Designing a minibinder against an alphaproteobacterial acyl-CoA thioesterase 2

The site on acyl-CoA thioesterase 2 from Alphaproteobacteria posed a problem of mixed chemistry: a helix bearing hydrophobic side chains lay among loops carrying both acids and bases. A binder had to cover the greasy surface while accommodating the charges around it.

Target sequence: MSAIENLLSLLSIEQISENKFKASVREYGWKRVFGGLIVAQSIIASYKTVKDKRLHSLHSYFLRAGDPNITMNYEVNTLRDGRSFAQRIISAYQDNKLIFYMIASFQKKEIGLEHQENMAHKIPDPENLKTELEILDEVFRNSPHNIKDTRQRGRAIEFRPIKPRNIAEPKNEEPSQLMWLKTSHKIDTDLILNQALLAYASDYTILDTALMPHGISIFQRDIQVASLDHSIWYHNSDFDINNWTLYSQKSPNTSGNRGFAMGSLHTQKGNLIATVAQEGMIRYMPTI

Starting binder, with 63 residues and three helices: MSIYELLFLLAMFVKLFFPNATEEELDEIAADLVEAAIERGDISEKNRKKYESELKYHIDNVQ

Here is the predicted structure of the unmutated complex.
Amino acid sequence: MSAIENLLSLLSIEQISENKFKASVREYGWKRVFGGLIVAQSIIASYKTVKDKRLHSLHSYFLRAGDPNITMNYEVNTLRDGRSFAQRIISAYQDNKLIFYMIASFQKKEIGLEHQENMAHKIPDPENLKTELEILDEVFRNSPHNIKDTRQRGRAIEFRPIKPRNIAEPKNEEPSQLMWLKTSHKIDTDLILNQALLAYASDYTILDTALMPHGISIFQRDIQVASLDHSIWYHNSDFDINNWTLYSQKSPNTSGNRGFAMGSLHTQKGNLIATVAQEGMIRYMPTI
Amino acid sequence: MSIYELLFLLAMFVKLFFPNATEEELDEIAADLVEAAIERGDISEKNRKKYESELKYHIDNVQ
């Protein structure tokens, strides 16, 4: 079973009652439940309680780390069912402990005034970029431990950084990065699954930008990182997660053992589809 | 991509493709992957032990 097939199976959540759901949260390669998975499952659960409206925004808090070996239970409560807007609270529990809390807002499809921030100029074609996965494949092939199909089987979402090369110790950098993303291979999708998978992908590496000015990576052993919140505004629901989406991330602030980052998601044609904001706890604990 | 991101991603793949490896086997796999990365020119020979320790840390902390 490929990583994307495993993720899709986790997104096929079980409805227990009108407003209660449960899901497995055991994802390959994760010691803790990835926050993006919880957001994605919560989106799907909330959609099952709403008719004829589209998710336009969500705001959430990660209250406790999830255990991948324990079933996640979702409860969806109606805050409002208006003519044009509906809001839901989604609470995620493991063993009666509140793990995650989200407010999601839905709107009927409407047409109105339009404006967007333009995509960055001179973005390399993603098909011409060398990927993180190509480097991983080369390392494994140069070892006794060759592995087939790492690019397709190892990750659900493919990421291609615009600046893909410079395997080096981190150095002080501007607090921004750009990467292309899409599903690792083509899947059958719809509006809900597109939004859920975009939310899943949006949680990956965004806090790293808060550490770039300090010459530190969130992947260092001596860095303790935990996402505290996550917000998404969906500006345009007409996108396909199988296609390339540009994720532009930046951080305006690190302070108080927290980092704050923002992101924009554009289709390859330059349509702004979503805006993301996240703050996390980041503790630099130099090793002895 | 930093060296630490490379080591994290390598660890994820080790856990995915060698889920039943013993502690001794994981030590050997980590050493072999760091050696392969050194041969590619991705990391310095001077830091071999450091990067083996970092990779093994990630292997122990990835599901």
């Amino acid at each position: 079973m490929s990583a994307i097939e495993n993720l899709l199976s986790l997104l096929s959540i079980e409805q227990i009652s009108e407003n209660k759901f449960k899901a497995s949260v055991r994802e390959y390669g994760w010691k803790r439940v990835f926050g993006g998975l919880i957001v994605a499952q919560s989106i799907i659960a909330s959609y099952k309680t709403v008719k004829d409206k589209r998710l336009h925004s969500l705001h959430s808090y990660f209250l406790r780390a999830g255990d991948p070996n324990i079933t996640m239970n979702y409860e969806v409560n109606t805050l409002r069912d208006g003519r044009s807007f509906a809001q839901r609270i989604i609470s995620a529990y493991q063993d009666n402990k509140l793990i995650f809390y989200m407010i999601a807002s839905f709107q009927k499809k409407e047409i109105g005034l339009e404006h967007q921030e333009n995509m960055a100029h001179k973005i390399p074609d993603p098909e011409n970029l060398k990927t993180e996965l190509e480097i991983l494949d080369e390392v494994f092939r140069n070892s006794p431990h060759n592995i087939k199909d790492t690019r397709q089987r190892g990750r659900a979402i493919e990421f291609r950084p615009i600046k893909p090369r410079n395997i080096a110790e981190p150095k002080n950098e501007e607090p921004s990065q750009l990467m292309w993303l899409k599903t690792s291979h083509k899947i059958d999708t719809d509006l809900i699954l597109n939004q859920a998978l975009l939310a899943y992908a949006s949680d990956y590496t965004i806090l790293d930008t808060a550490l770039m000015p300090h010459g530190i990576s969130i992947f260092q052993r001596d860095i303790q990182v935990a996402s505290l919140d996550h917000s998404i505004w969906y500006h345009n629901s007409d996108f396909d997660i199988n296609n390339w989406t540009l994720y532009s991330q930046k951080s305006p602030n690190t302070s108080g053992n927290r980092g704050f980052a923002m992101g924009s998601l554009h289709t390859q044609k330059g349509n702004l589809i979503a805006t993301v904001a996240q703050e996390g706890m980041i503790r630099y604990m130099p090793t002895i | 991509m930093s060296i630490y991101e490379l080591l994290f991603l390598l660890a994820m793949f080790v856990k995915l493709f060698f889920p039943n490896a013993t502690e001794e086997e994981l030590d050997e796999i980590a050493a072999d992957l760091v050696e392969a990365a050194i041969e590619r020119g991705d990391i310095s020979e001077k830091n071999r032990k450091k990067y083996e320790s970092e990779l093994k840390y990630h292997i122990d902390n990835v599901q």

Every structure and binding outcome here came from computational prediction rather than measurement. Each variant was compared with the best design at that point, called the parent sequence.

1. The predicted effect of mutating Tyr4 to Phe, Leu9 to Glu and Gln63 to Phe was strongly negative. The variant could not be placed reliably, so only the old contacts offered clues. Phe4 lacked the hydroxyl available for hydrogen bonding to target Glu169, and Glu9 put an acid where leucine had touched target Glu132 and Leu136. Gln63 had rested against target Trp30, Lys31 and Pro68.

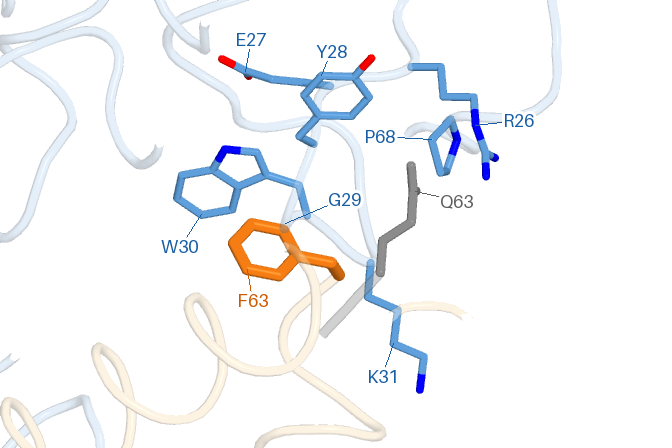
Gln63 to Phe, overlaid on the parent pose near target Gly29, Trp30, Lys31 and Pro68, with the old side chain gray, the new one orange and target residues blue. In every panel, a dashed line is a polar contact in that particular model; only those that persist from model to model count as bonds in the text.

2. The variant with Phe13 to Glu and Leu16 to Gln was predicted to gain affinity, and became the parent sequence. Glu13 kept phenylalanine's contacts with target Leu136 and Phe140 and added a salt bridge to target Arg153. Gln16 stayed against target Tyr28 and formed hydrogen bonds with it and with target Gln152. Polar side chains apparently suited this edge of the hydrophobic patch, although neither mutation was tested alone.

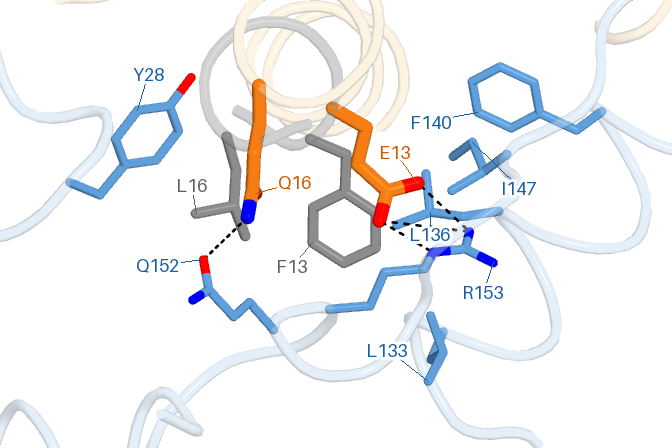
Phe13 to Glu and Leu16 to Gln, with target Tyr28, Leu136, Phe140, Gln152 and Arg153.

3. With Tyr4 to Glu, Leu9 to Val, Ala36 to Ile and Gly41 to Ile, the binder ranked far below the parent sequence in predicted binding. No dependable pose emerged. Plausible costs included removing the ring that had covered target Pro170 and Phe219, shortening the side chain against target Leu136, and crowding target Val139 and Asn142 at binder position 36.

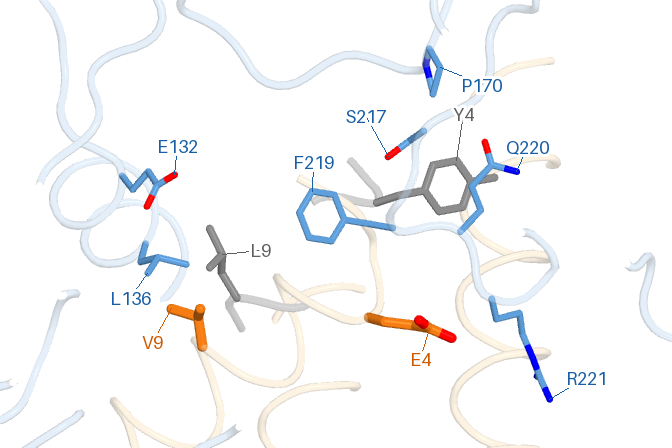
Tyr4 to Glu and Leu9 to Val, overlaid on the parent pose near target Glu132, Leu136, Pro170 and Phe219.

4. Together, Leu10 to Ile, Met12 to Gln, Gln16 to Glu and Gln63 to His strongly disfavored modelled binding, leaving the binder's placement uncertain. Leu10 had nestled against target Leu136, Val139 and Phe140, where a differently branched side chain might have fitted poorly. Glu16 also lacked the amide donor that may have served the hydrogen bond to target Gln152.

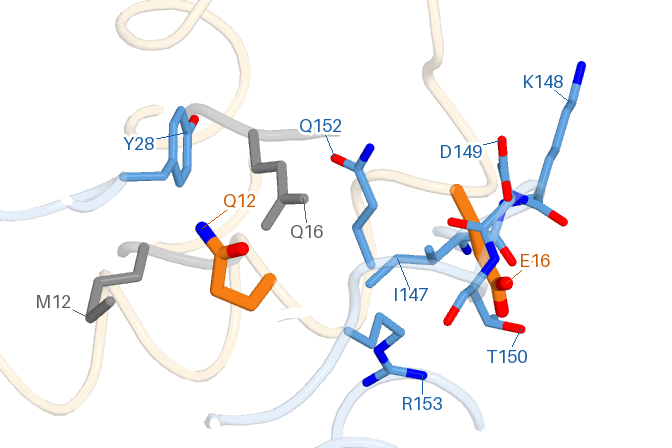
Gln16 to Glu and Met12 to Gln, overlaid on the parent pose near target Tyr28, Asp149, Gln152 and Arg153.

5. The computed effect of Ser2 to Asn, Ala37 to Leu, Glu54 to Arg and Tyr57 to Trp was positive, and all four were carried forward. Asn2 kept a hydrogen bond to target Ser217 and added contact with target Pro170, while Leu37 reached target Val139, which alanine had only grazed. Binder Tyr4 regained its hydrogen bond to target Glu169. Trp57 and Arg54 both lay against target Arg221, so the gains presumably outweighed any repulsion between the arginines.

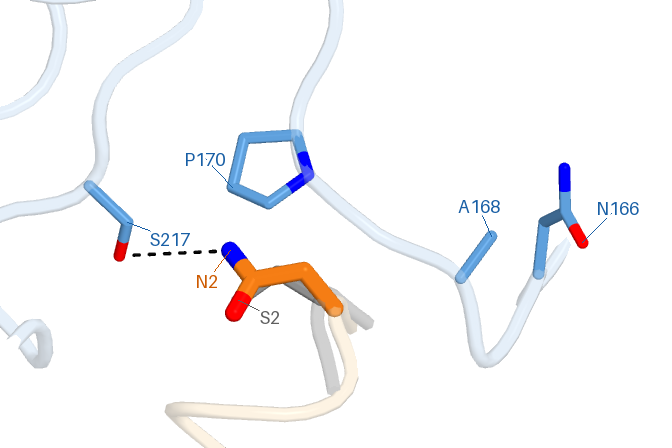
Ser2 to Asn, with target Asn166, Ala168, Pro170 and Ser217.

6. The variant with Leu10 to Ser, Asp32 to Leu and Leu33 to Phe was expected to lose much of its affinity. Small, polar Ser10 scarcely reached target Leu136 and Phe140, and Leu32 gave up aspartate's hydrogen bond to target His145. Phe33 touched target Phe140 and His145, but apparently could not compensate.

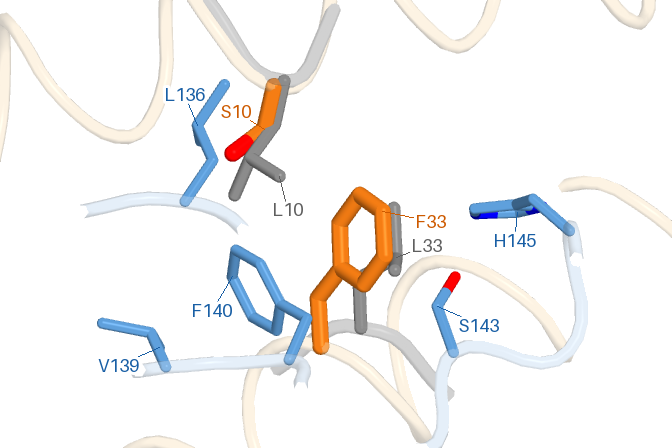
Leu33 to Phe and Leu10 to Ser, with target Leu136, Val139, Phe140 and His145.

7. With Glu28 to Gln, Glu39 to Lys and Ser44 to Lys, the binder ranked above the parent sequence in predicted binding and replaced it. The contacts did not explain why: before and after, positions 28 and 39 only brushed target His145 and Asn142, respectively, and position 44 had no consistent partner. A less negative binder may have suited the site's acidic residues.

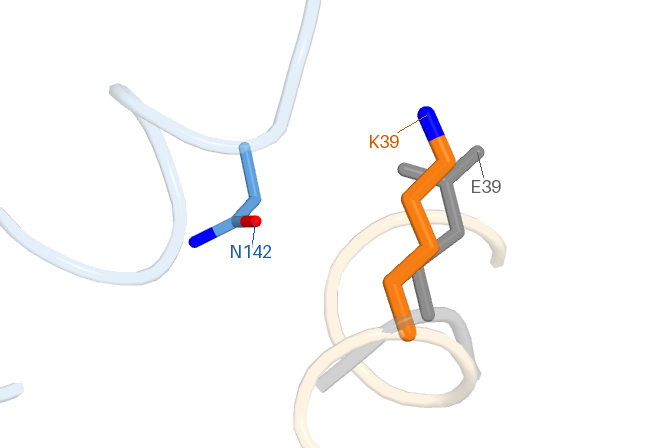
Glu39 to Lys, with target Asn142.

8. The combination of Gln16 to Leu, Asp32 to Tyr, Leu37 to Trp and Asp42 to Leu weighed heavily against predicted binding. The model gave no trustworthy arrangement. In the parent sequence, Gln16 and Asp32 had hydrogen bonded to target Gln152 and His145, and both bonds were probably disrupted. Trp37 may also have been too bulky beside target Val139.

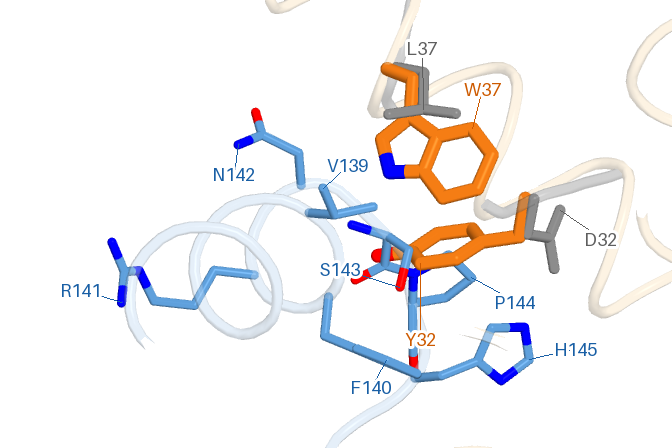
Asp32 to Tyr and Leu37 to Trp, overlaid on the parent pose near target Val139, Pro144 and His145.

9. The modelled effect of Asn2 to Ser, Met12 to Glu, Gln16 to Glu and Gln63 to Phe was sharply negative. Ser2 preserved its contacts, but neither new glutamate held on to the target, whereas Met12 and Gln16 had both touched target Tyr28. Phe63 lost the hydrogen bonds to the backbone of target Glu27 and Gly29. Release of this target loop was a likely cause.

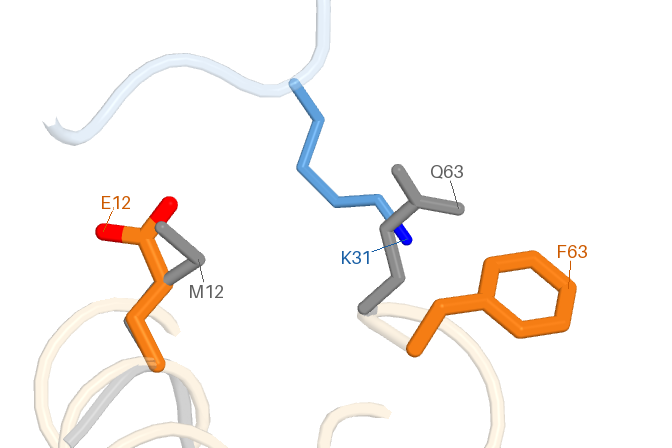
Gln63 to Phe and Met12 to Glu, with target Lys31 and the parent binder overlaid on the new pose.

10. The variant with Phe8 to Val and Ala36 to Lys was predicted to suffer a large loss of affinity, and its pose was unreliable. Valine probably could not span target Trp30 and Phe219 as the aromatic ring had. Lysine, meanwhile, brought a long, charged chain to where a methyl group had met target Val139 and Asn142.

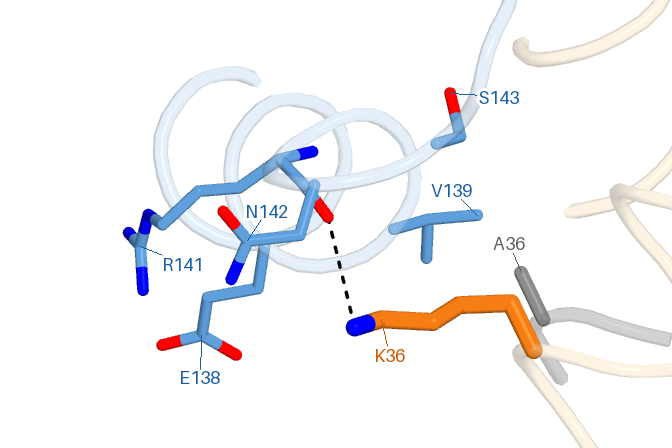
Ala36 to Lys, with target Glu138, Val139, Arg141 and Asn142.

11. With Phe18 to Tyr, Ile29 to Gln, Arg40 to Lys and Arg54 to Glu, the binder fell far below the parent sequence in computed binding. Lys40 retained the salt bridge to target Glu138 but left target Val139, and binder Met12 and Gln16 slipped off target Tyr28. Yet Tyr18 remained peripheral, Gln29 still touched target His145, and Glu54 hydrogen bonded to the backbone of target Arg221. The contacts did not fully explain so large a drop.

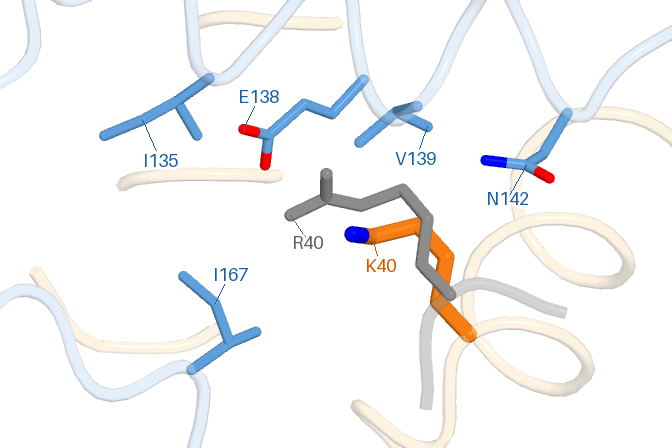
Arg40 to Lys, with target Glu138, Val139 and Asn142.

12. Mutating Glu13 to Lys, Leu33 to Val and Val62 to Met strongly disfavored predicted binding. Lys13 still lay against target Leu136 and Phe140, but the charge reversal removed the salt bridge to target Arg153, a plausible source of the loss. Val33 kept contact with target Phe140, while Met62 only skimmed target Gly29, where valine had packed.

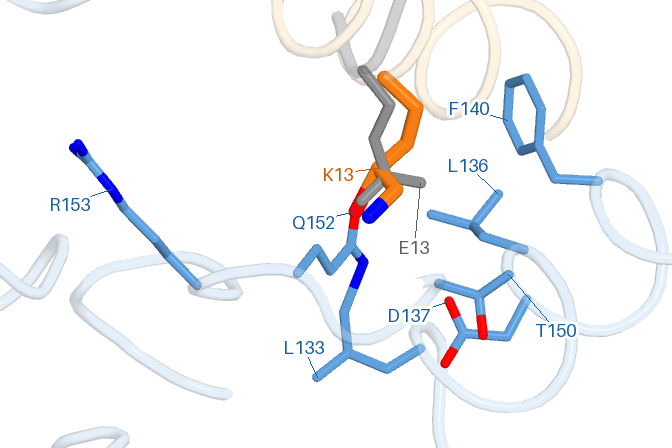
Glu13 to Lys, with target Leu136, Phe140 and Arg153.

13. The expected effect of Phe8 to Ile and Val62 to Glu on binding was strongly negative. Ile8 touched target Phe219 but no longer Trp30, and Glu62 came away from target Gly29. Binder Tyr4 also lost its hydrogen bond to target Glu169. As in variant 10, the result suggested that position 8 needed the ring's reach, though a second mutation again clouded the inference.

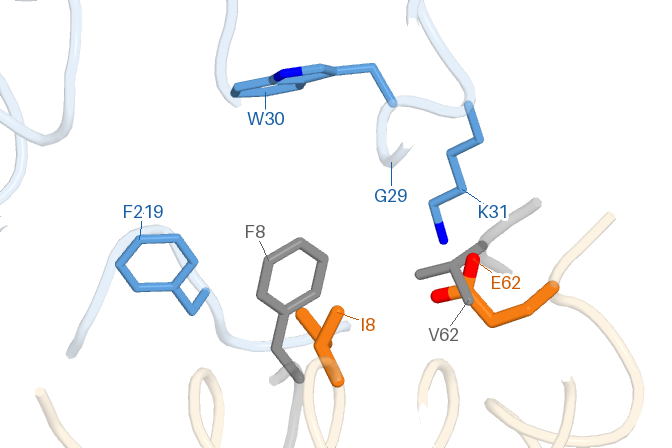
Phe8 to Ile and Val62 to Glu, with target Gly29, Trp30, Lys31 and Phe219.

14. The variant with Glu5 to Trp and Ala36 to Tyr was predicted to lose a great deal of affinity. Locally, both looked attractive: Trp5 replaced a like-charge pairing with a hydrogen bond to target Glu132 and reached target Tyr204, while Tyr36 hydrogen bonded to the backbone of target Val139 and Asn142. However, binder Leu6, Leu10 and Met12 lost contact with target Ile135, Val139 and Tyr28, respectively. The added bulk may have unseated the binder's first helix.

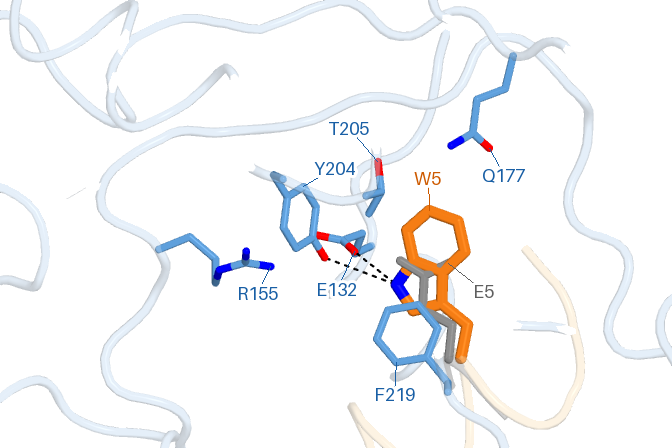
Glu5 to Trp, with target Glu132, Tyr204, Thr205 and Phe219.

The best design was variant 7, which ranked far above the start in predicted binding. It carried Ser2 to Asn, Phe13 to Glu, Leu16 to Gln, Glu28 to Gln, Ala37 to Leu, Glu39 to Lys, Ser44 to Lys, Glu54 to Arg and Tyr57 to Trp.

Final sequence: MNIYELLFLLAMEVKQFFPNATEEELDQIAADLVEALIKRGDIKEKNRKKYESRLKWHIDNVQ

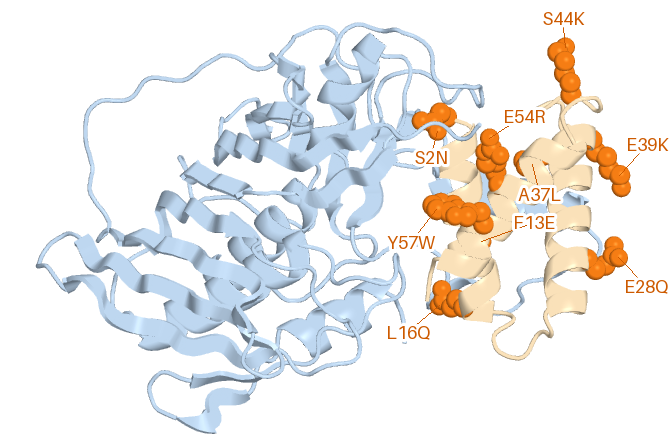
The final complex, with the target pale blue, the binder pale orange and side chains that differ from the start as orange spheres.

Because mutations always came in groups, preferences at single positions remained inferences. The predictions favored a first helix with aromatic Tyr4 and Phe8 against target Phe219, leucines 9 and 10 against the patch around target Leu136, and Met12 beside target Tyr28. At the patch's edge, they favored an acid at binder position 13 for target Arg153 and a neutral amide at 16 for target Gln152. On the second helix, the preferred set was Asp32 for target His145, small Ala36 and medium-sized Leu37 for target Val139, and Arg40 for target Glu138. Binder Val62 and Gln63 held the loop around target Gly29.

The predictions went against variants that shrank the central hydrophobic side chains, enlarged binder position 36, reversed the charge at 13, or placed acids at 4, 9, 12, 16 or 62. They favored adding well-matched contacts around the rim while leaving the first helix seated.